The target is a bacterial nucleoside 2-deoxyribosyltransferase.

Target sequence: MKTIYKSPEEISKRDKNKPSIFLAGSIEMNKAIDWQSNCEEKLSDQYTIFNPRRKSWDSSWEQKIENPDFKAQVLWELNALEESDIIIMYFAEDTKSPISLLEFGLYAKSKKMKVVVDKAFWRKGNIDIVCEKYGIEQFDNLDILINSLIKRNQIKENQEVL

Starting minibinder: QESLADLTEEEAADAAGLSPEEQLAQLALRDLAEMGMKDYMILFFEALKKAGLEFTPRQMEIIEKIKKQ

Structure prediction before any mutation:
Amino acid sequence: MKTIYKSPEEISKRDKNKPSIFLAGSIEMNKAIDWQSNCEEKLSDQYTIFNPRRKSWDSSWEQKIENPDFKAQVLWELNALEESDIIIMYFAEDTKSPISLLEFGLYAKSKKMKVVVDKAFWRKGNIDIVCEKYGIEQFDNLDILINSLIKRNQIKENQEVL
Amino acid sequence: QESLADLTEEEAADAAGLSPEEQLAQLALRDLAEMGMKDYMILFFEALKKAGLEFTPRQMEIIEKIKKQ
Repeated sequence: MKTIYKSPEEISKRDKNKPSIFLAGSIEMNKAIDWQSNCEEKLSDQYTIFNPRRKSWDSSWEQKIENPDFKAQVLWELNALEESDIIIMYFAEDTKSPISLLEFGLYAKSKKMKVVVDKAFWRKGNIDIVCEKYGIEQFDNLDILINSLIKRNQIKENQEVL
Repeated sequence: QESLADLTEEEAADAAGLSPEEQLAQLALRDLAEMGMKDYMILFFEALKKAGLEFTPRQMEIIEKIKKQ
């Protein structure tokens, strides 16, 4: 059964009985293993994953509204954000992440964001203020966030066995 | 606070009535424009408007000028 969806794959065909996670956040260009792949490995057995990470190199001609593939990819991302049950939002200190900041602002009131912001992220103060205003759950690092999603399911399974 | 500190005096005066997430969205739209990613800026501006985030008249004017480039 398909558990990982990337643009432009039709997310409407997912198993809607399984909770879904959108992986929003910074792309770390200098890392050997990206954080989204780590989330996929650890969470895709229990969650459907919407991963917007682009693998192609950026050229300005590919990112134009007149390009139907570019427009469709942005619309896919917006649709997947809306359809997800949980948004993981990660802000990496070595990035500016303006797309992720827009997605954060767009979903600040949604009650479905879980946030990690690296301490040196250049707009951390802005993130912290919004998170405090709306009670958005912040985690010290991605491992803690990921484990909280795994532990919740483990606790449920243990209670059902009893 | 940090978003207000990063704004020009004109932007800060305009933004005073906006929520912190609206102020952050403003900064991020400006960041996209400065990075030459204007088509992303346009698509996300329309999404933010549709979602009910408010923009000042000055911001609307700036965005319309960028759309014509």

All structures here were computed, and the effect of each substitution was inferred from those predictions rather than measured.

The first round tried Glu21→Asp in the binder, and the predicted outcome was no real change in binding. The shorter acid, on the binder's second helix, still lay against the target's Ala108, Val130 and Tyr134 and kept the hydrogen bond to Tyr134. The starting design remained the template, the best design so far on which each round built.

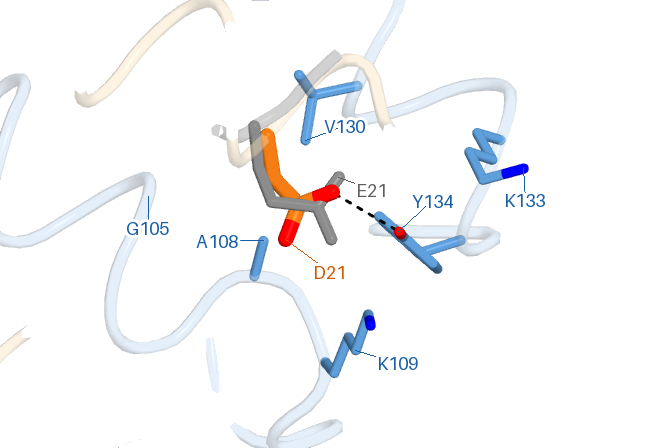
Glu21→Asp near the target's Ala108, Val130 and Tyr134, with the old side chain in gray, the new one in orange and target residues in blue. In every panel, a dashed line is a polar contact in that particular model; only those that persist from model to model count as bonds in the text.

Following Leu24→Phe, Asp39→Phe and Phe44→Lys in round two, the binder was predicted to bind far more weakly. It could not be placed reliably, so only the old contacts offered clues. Leu24 had nestled against the target's Leu101, Phe104 and Asn126, while Asp39, on the binder's third helix, had hydrogen-bonded to the backbone of target Ile65. Phe44 had sat among the target's Leu78, Ile99, Leu102 and Glu103, a mostly greasy spot where burying a lysine could be costly. All three substitutions were dropped.

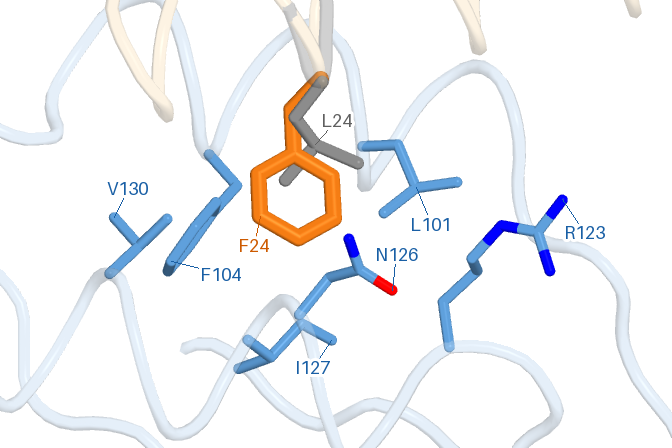
Leu24→Phe, with the target's Leu101, Phe104 and Asn126.

Round three combined Asp6→Glu, Asp39→Trp and Phe44→Leu, and the modelled complex held together far less tightly than the template's. Again, no dependable arrangement emerged. Glutamate kept the charge with which Asp6 had formed a salt bridge to the target's Arg123, so the bulky tryptophan and the lost ring at position 44 were the likelier suspects. The template stayed as it was.

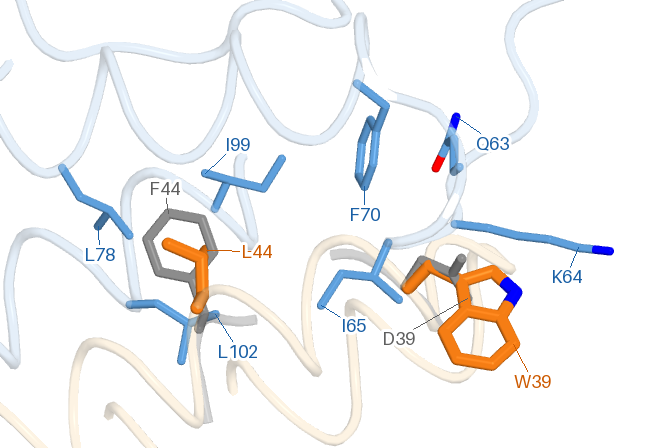
Asp39→Trp and Phe44→Leu, with the target's Ile65, Phe70, Leu78 and Leu102.

With Tyr40→Thr in round four, the target was expected to be held far more tightly. The tyrosine had pressed against the target's Gln63, Phe70, Val74 and Ile99, whereas threonine only grazed Val74 and Ile99. Nearby, the backbone at binder Lys38 and Asp39 gained hydrogen bonds to target Glu66, though a few contacts elsewhere faded. The large ring may have crowded this spot, with a smaller residue letting the third helix settle. This variant became the template.

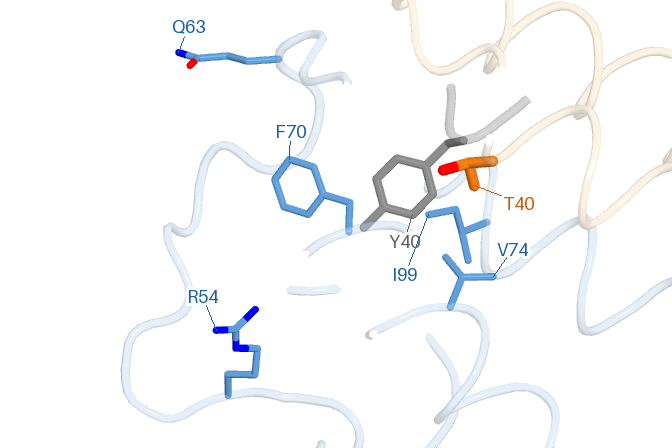
Tyr40→Thr, with the target's Gln63, Phe70, Val74 and Ile99.

Round five tried Glu2→Leu, and the outcome was a predicted loss of binding. Neither side chain, in the binder's opening loop, made lasting contact with the target. Farther away, binder Leu43 picked up target Val74 and binder Ala47 lost target Leu106, but these shifts did not explain the result. Glu2 was kept.

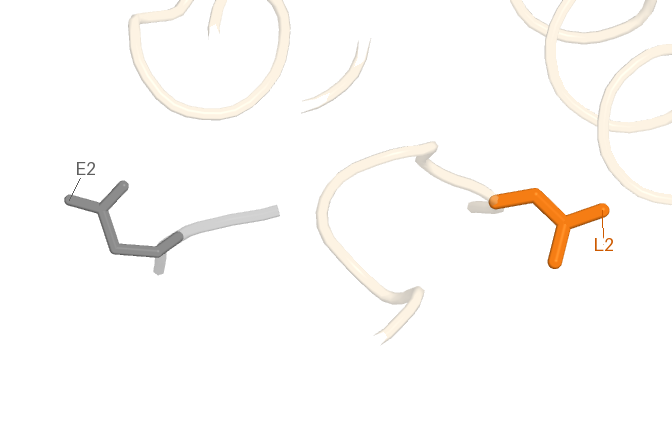
Glu2→Leu, with the old binder laid onto the new pose and no target residue close enough to draw.

After Leu4→Gln, Leu43→Ile and Phe44→Leu in round six, computed binding was much weaker. Position 4 stayed clear of the target, and the residue at 43 traded the target's Lys71 and Leu75 for Ile65, Phe70 and Val74. Leu44 still reached target Ile99 and Leu102 but lost Val74, Leu78 and Glu103, and the hydrogen bonds to target Glu66 disappeared. Leucine may have underfilled the space the ring had occupied, though it was not tested alone. None of the three was kept.

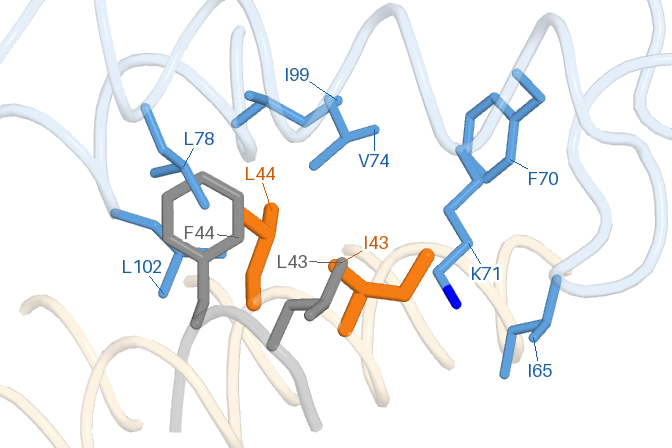
Phe44→Leu and Leu43→Ile, with the target's Phe70, Val74, Leu78, Ile99 and Leu102.

Round seven brought Leu4→Phe, Gln26→Tyr and Phe44→Tyr, and the complex was predicted to be tighter than the template's. Positions 4 and 26 had no lasting target contact before or after. Tyr44 gave up the target's Leu78 but kept Val74, Ile99, Leu102 and Glu103, and it added hydrogen bonds to target Glu77 and Glu103. Meanwhile, binder Asp39 regained its hydrogen bond to the backbone of target Ile65, and the bonds to target Glu66 were lost.

Tyrosine plausibly suited this site because its ring covered the greasy surface while its hydroxyl gave the neighboring acids a partner. The credit could not be divided among the substitutions, however, and all three entered the template.

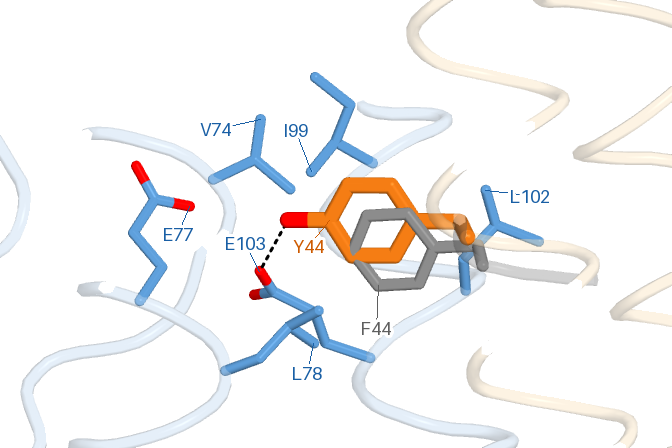
Phe44→Tyr, with the target's Val74, Glu77, Ile99, Leu102 and Glu103.

Had round eight's Leu24→Phe, Ala28→Val and Ala47→Glu been adopted, the predicted grip on the target would have been far weaker. Phe24 kept the leucine's partners and also reached the target's Gly105, Ile127 and Val130. Val28 swapped target Pro98 for Leu101, and Glu47 put a charge against target Leu78. Binder Pro20 and Glu21 lost some of their contacts, hinting that the added bulk had nudged the second helix out of place. The template was unchanged.

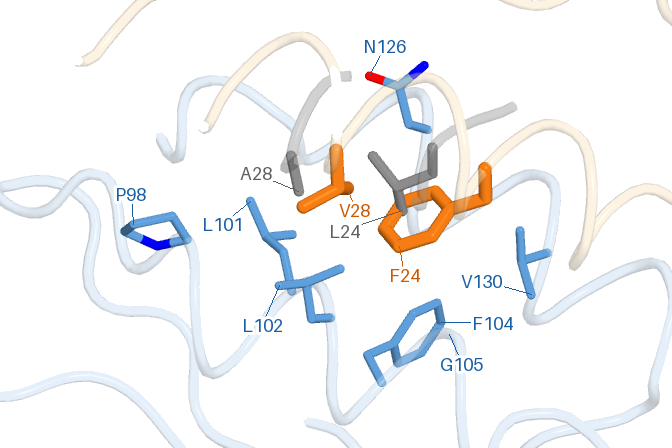
Leu24→Phe and Ala28→Val, with the target's Leu101, Leu102, Phe104 and Val130.

Round nine tested Leu27→Val, Asp31→Lys and Leu43→Ile, with no real change in predicted binding. Val27 stayed against the target's Arg123 and added Trp122, while Ile43 met the same target residues as the leucine: Ile65, Phe70 and Val74. Lys31 gave up the salt bridge to target Arg123 and lay along Lys96, Pro98 and Trp122. That bridge was apparently dispensable, at least in this combination. The set was not carried forward.

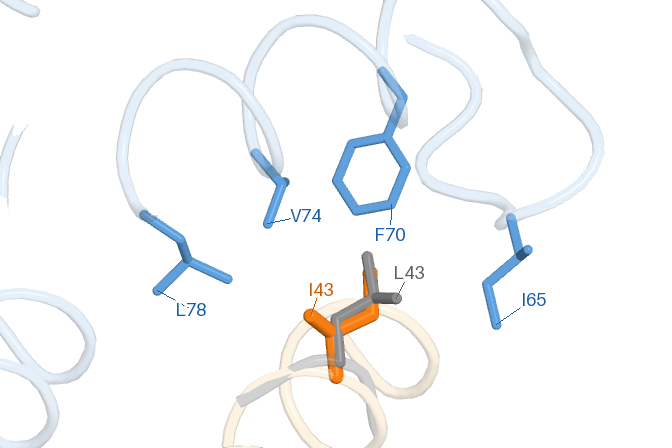
Leu43→Ile, with the target's Ile65, Phe70, Val74 and Leu78.

Following Glu2→Met, Glu21→Lys and Leu24→Arg in round ten, the binder was expected to bind far more weakly. Its position on the target became too uncertain for new contacts to be read. Arginine would have brought a long, charged side chain to the target's Leu101 and Phe104, and lysine reversed the charge of the binder residue that had bonded to target Tyr134. Either could have hurt, and the template stood.

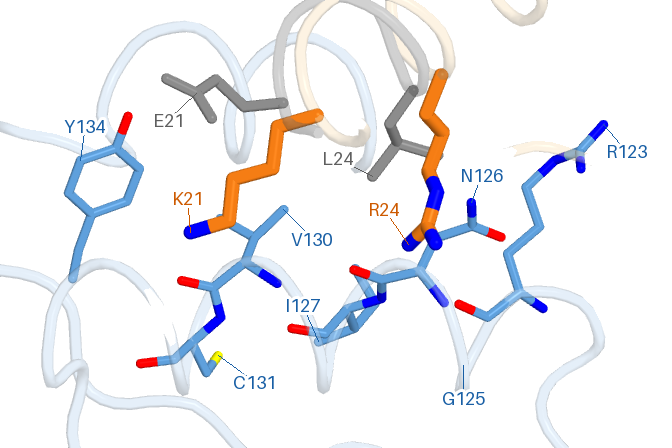
Glu21→Lys and Leu24→Arg, with the variant laid onto the earlier design's pose near the target's Asn126, Val130 and Tyr134.

In round eleven, the Ile42→Val complex was modelled as about as tight as the template's. Isoleucine had leaned on the target's Ile65, and the shorter valine only brushed it, suggesting that this contact contributed little. Ile42 stayed.

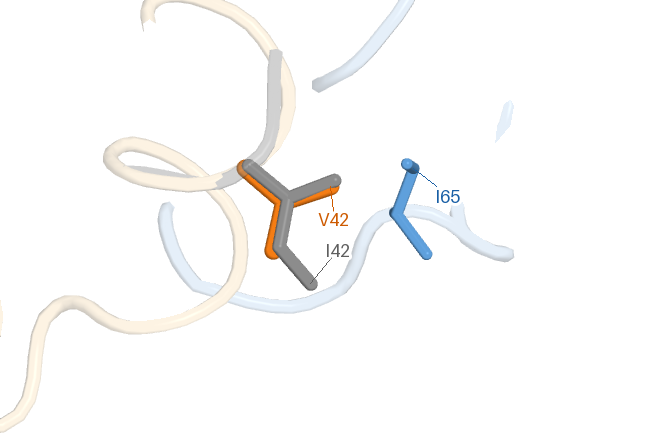
Ile42→Val, with the target's Ile65.

With Asp31→Trp in round twelve, the target was predicted to be held more weakly. Tryptophan lay against the target's Lys96, Pro98 and Trp122 and lost the salt bridge to Arg123. Lysine had made the same trade in round nine, alongside other substitutions, without an overall cost. The missing bridge was therefore probably not the whole story, and a big, rigid ring may have fitted poorly here. Asp31 was retained.

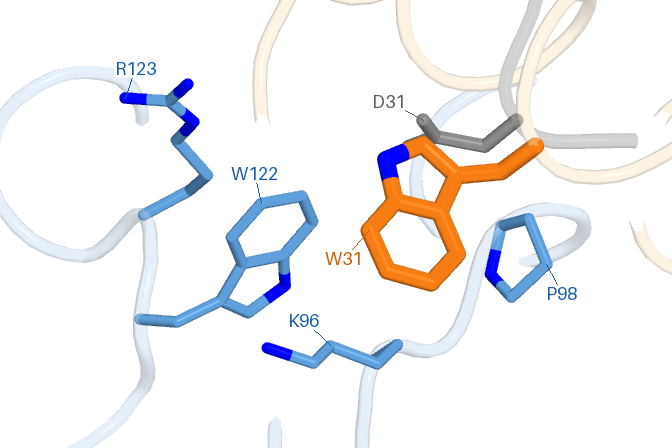
Asp31→Trp, with the target's Lys96, Pro98, Trp122 and Arg123.

Round thirteen combined Glu21→Phe, Leu24→Arg and Leu43→Phe, and the outcome was a large predicted loss of binding. No trustworthy placement of the binder was found. Phenylalanine at 21 could not hydrogen-bond to the target's Tyr134, a ring at 43 may have crowded target Phe70 and Val74, and arginine again replaced a leucine that had faced greasy neighbors. All three were set aside.

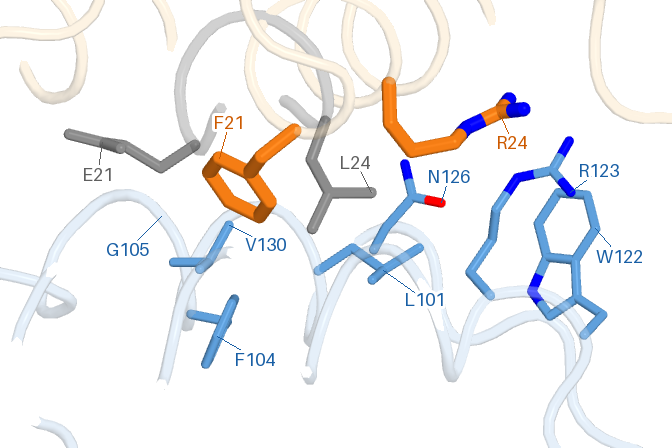
Glu21→Phe and Leu24→Arg, with the target's Leu101, Phe104, Asn126 and Val130.

After Glu21→Tyr, Tyr44→Trp and Ala47→Gln in round fourteen, computed binding was far weaker. Tyr21 spread across more of the target, exchanging the hydrogen bond to Tyr134 for one to Lys109. Trp44 remained in the hydrophobic site but no longer bonded to target Glu77 or Glu103, and Gln47 set a polar group against target Leu78. Lost hydrogen bonds and extra bulk were both plausible causes. The template was kept.

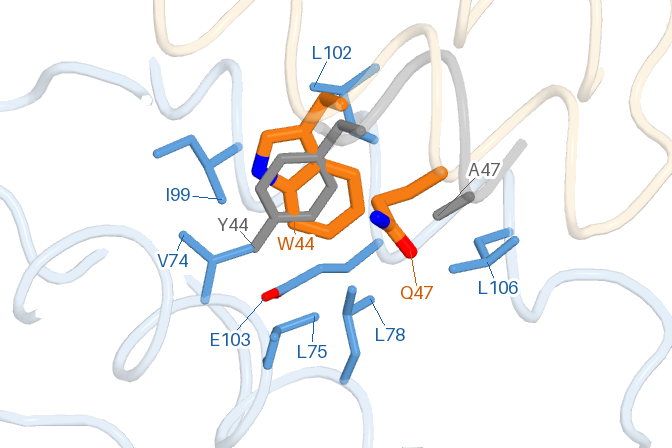
Tyr44→Trp and Ala47→Gln, with the target's Leu78, Ile99, Leu102 and Glu103.

In round fifteen, the Asp39→Glu complex was predicted to be about as tight as the template's. The longer acid lost touch with the target's Lys64 and Ile65, including the backbone hydrogen bond, and remained near the like charge of Glu66. Binder Ile42 and Leu43 also slipped off target Ile65, so close contact with this target loop seemed optional. Asp39 stayed.

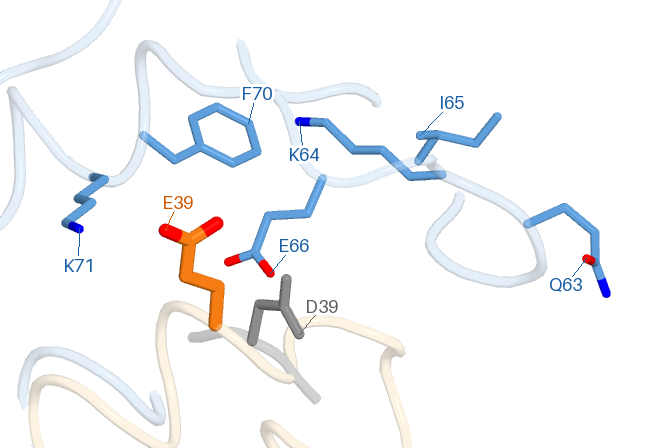
Asp39→Glu, with the target's Lys64, Ile65 and Glu66.

With Met35→Phe in round sixteen, the expected hold on the target was about the same. The ring kept methionine's contact with the target's Pro98 and added Lys96, while the backbone of binder Ala5 gained a hydrogen bond to target Arg123. There seemed to be room for a ring but little reward for it, and Met35 was kept.

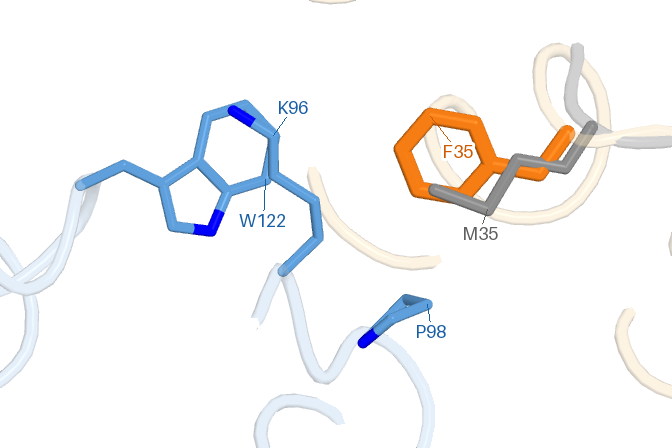
Met35→Phe, with the target's Lys96, Pro98 and Trp122.

Round seventeen tried Glu2→Leu, Leu24→Gln and Leu27→Ala, and the result was a large loss of predicted binding. Position 2 stayed away from the target, and Ala27 scarcely reached target Arg123. Gln24 hydrogen-bonded to the backbone of target Leu101 but let go of Phe104 and Asn126, while binder Pro20 and Glu21 also shed contacts. A polar bond may have been poor compensation for the hydrophobic fit lost along the second helix. Nothing was carried forward.

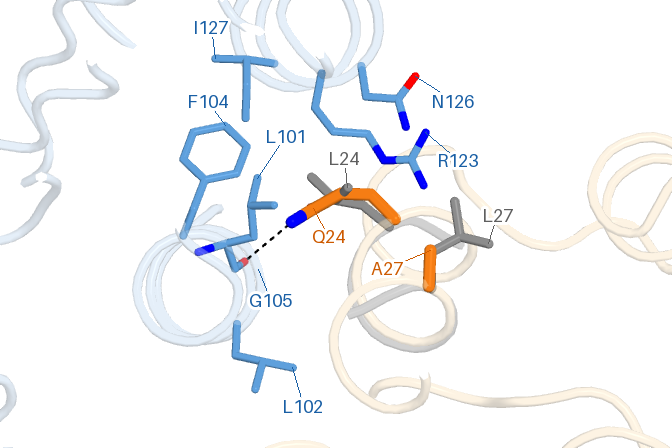
Leu24→Gln and Leu27→Ala, with the target's Leu101, Phe104, Arg123 and Asn126.

Following Glu2→Leu alone in round eighteen, the binder was predicted to bind about as strongly as before. The leucine now touched the target's Asn126, where glutamate had made no lasting contact. The same substitution had fared worse on the earlier template, so its effect may have depended on the surrounding sequence. It was not adopted.

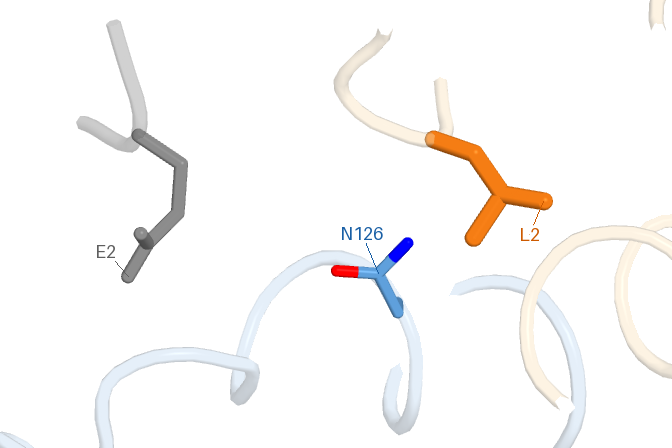
Glu2→Leu, with the old binder laid onto the new pose beside the target's Asn126.

The best design overall came from round seven and carried Leu4→Phe, Gln26→Tyr, Tyr40→Thr and Phe44→Tyr. It was predicted to bind far more strongly than the starting design, with a confidently modelled interface.

Final sequence: QESFADLTEEEAADAAGLSPEEQLAYLALRDLAEMGMKDTMILYFEALKKAGLEFTPRQMEIIEKIKKQ

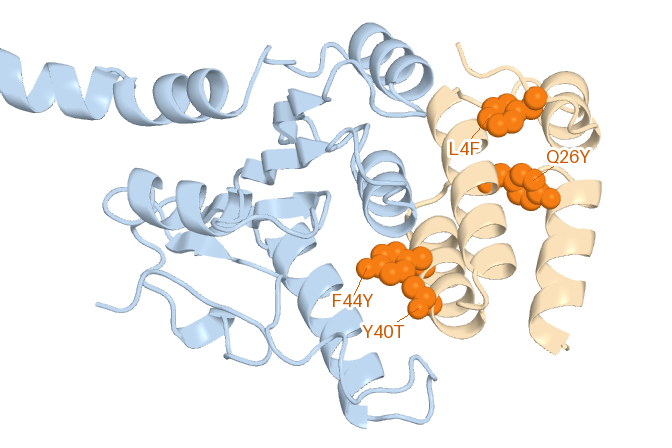
The whole final complex, with the target in pale blue, the binder in pale orange and the side chains that differ from the start as orange spheres.

The predictions favored a binder that laid two helices across the target's hydrophobic surface around Ile99, Leu101 and Leu102 without overfilling it. On the third helix, the clearest preference was for small threonine over tyrosine at position 40. Position 44 appeared to want a single aromatic ring, with tyrosine also able to hydrogen-bond to target Glu77 and Glu103. Leucine or isoleucine served at 43, and alanine sat comfortably at 47.

On the second helix, the predictions favored leucine at 24 against target Leu101 and Phe104, and either acid at 21 to bond with target Tyr134. Binder Ala28, Leu29 and Leu32 covered target Leu102, while positions 35, 39 and 42 tolerated the modest changes tried singly.

Tryptophan at 31 was disfavored on its own. Aromatic or polar replacements at 24, rings at 21 or 39, larger polar residues at 47, and lysine, leucine or tryptophan at 44 all accompanied large predicted losses, though always alongside other substitutions. Throughout, side chains that matched the size and polarity of their site mattered more to predicted binding than simply touching more of the target.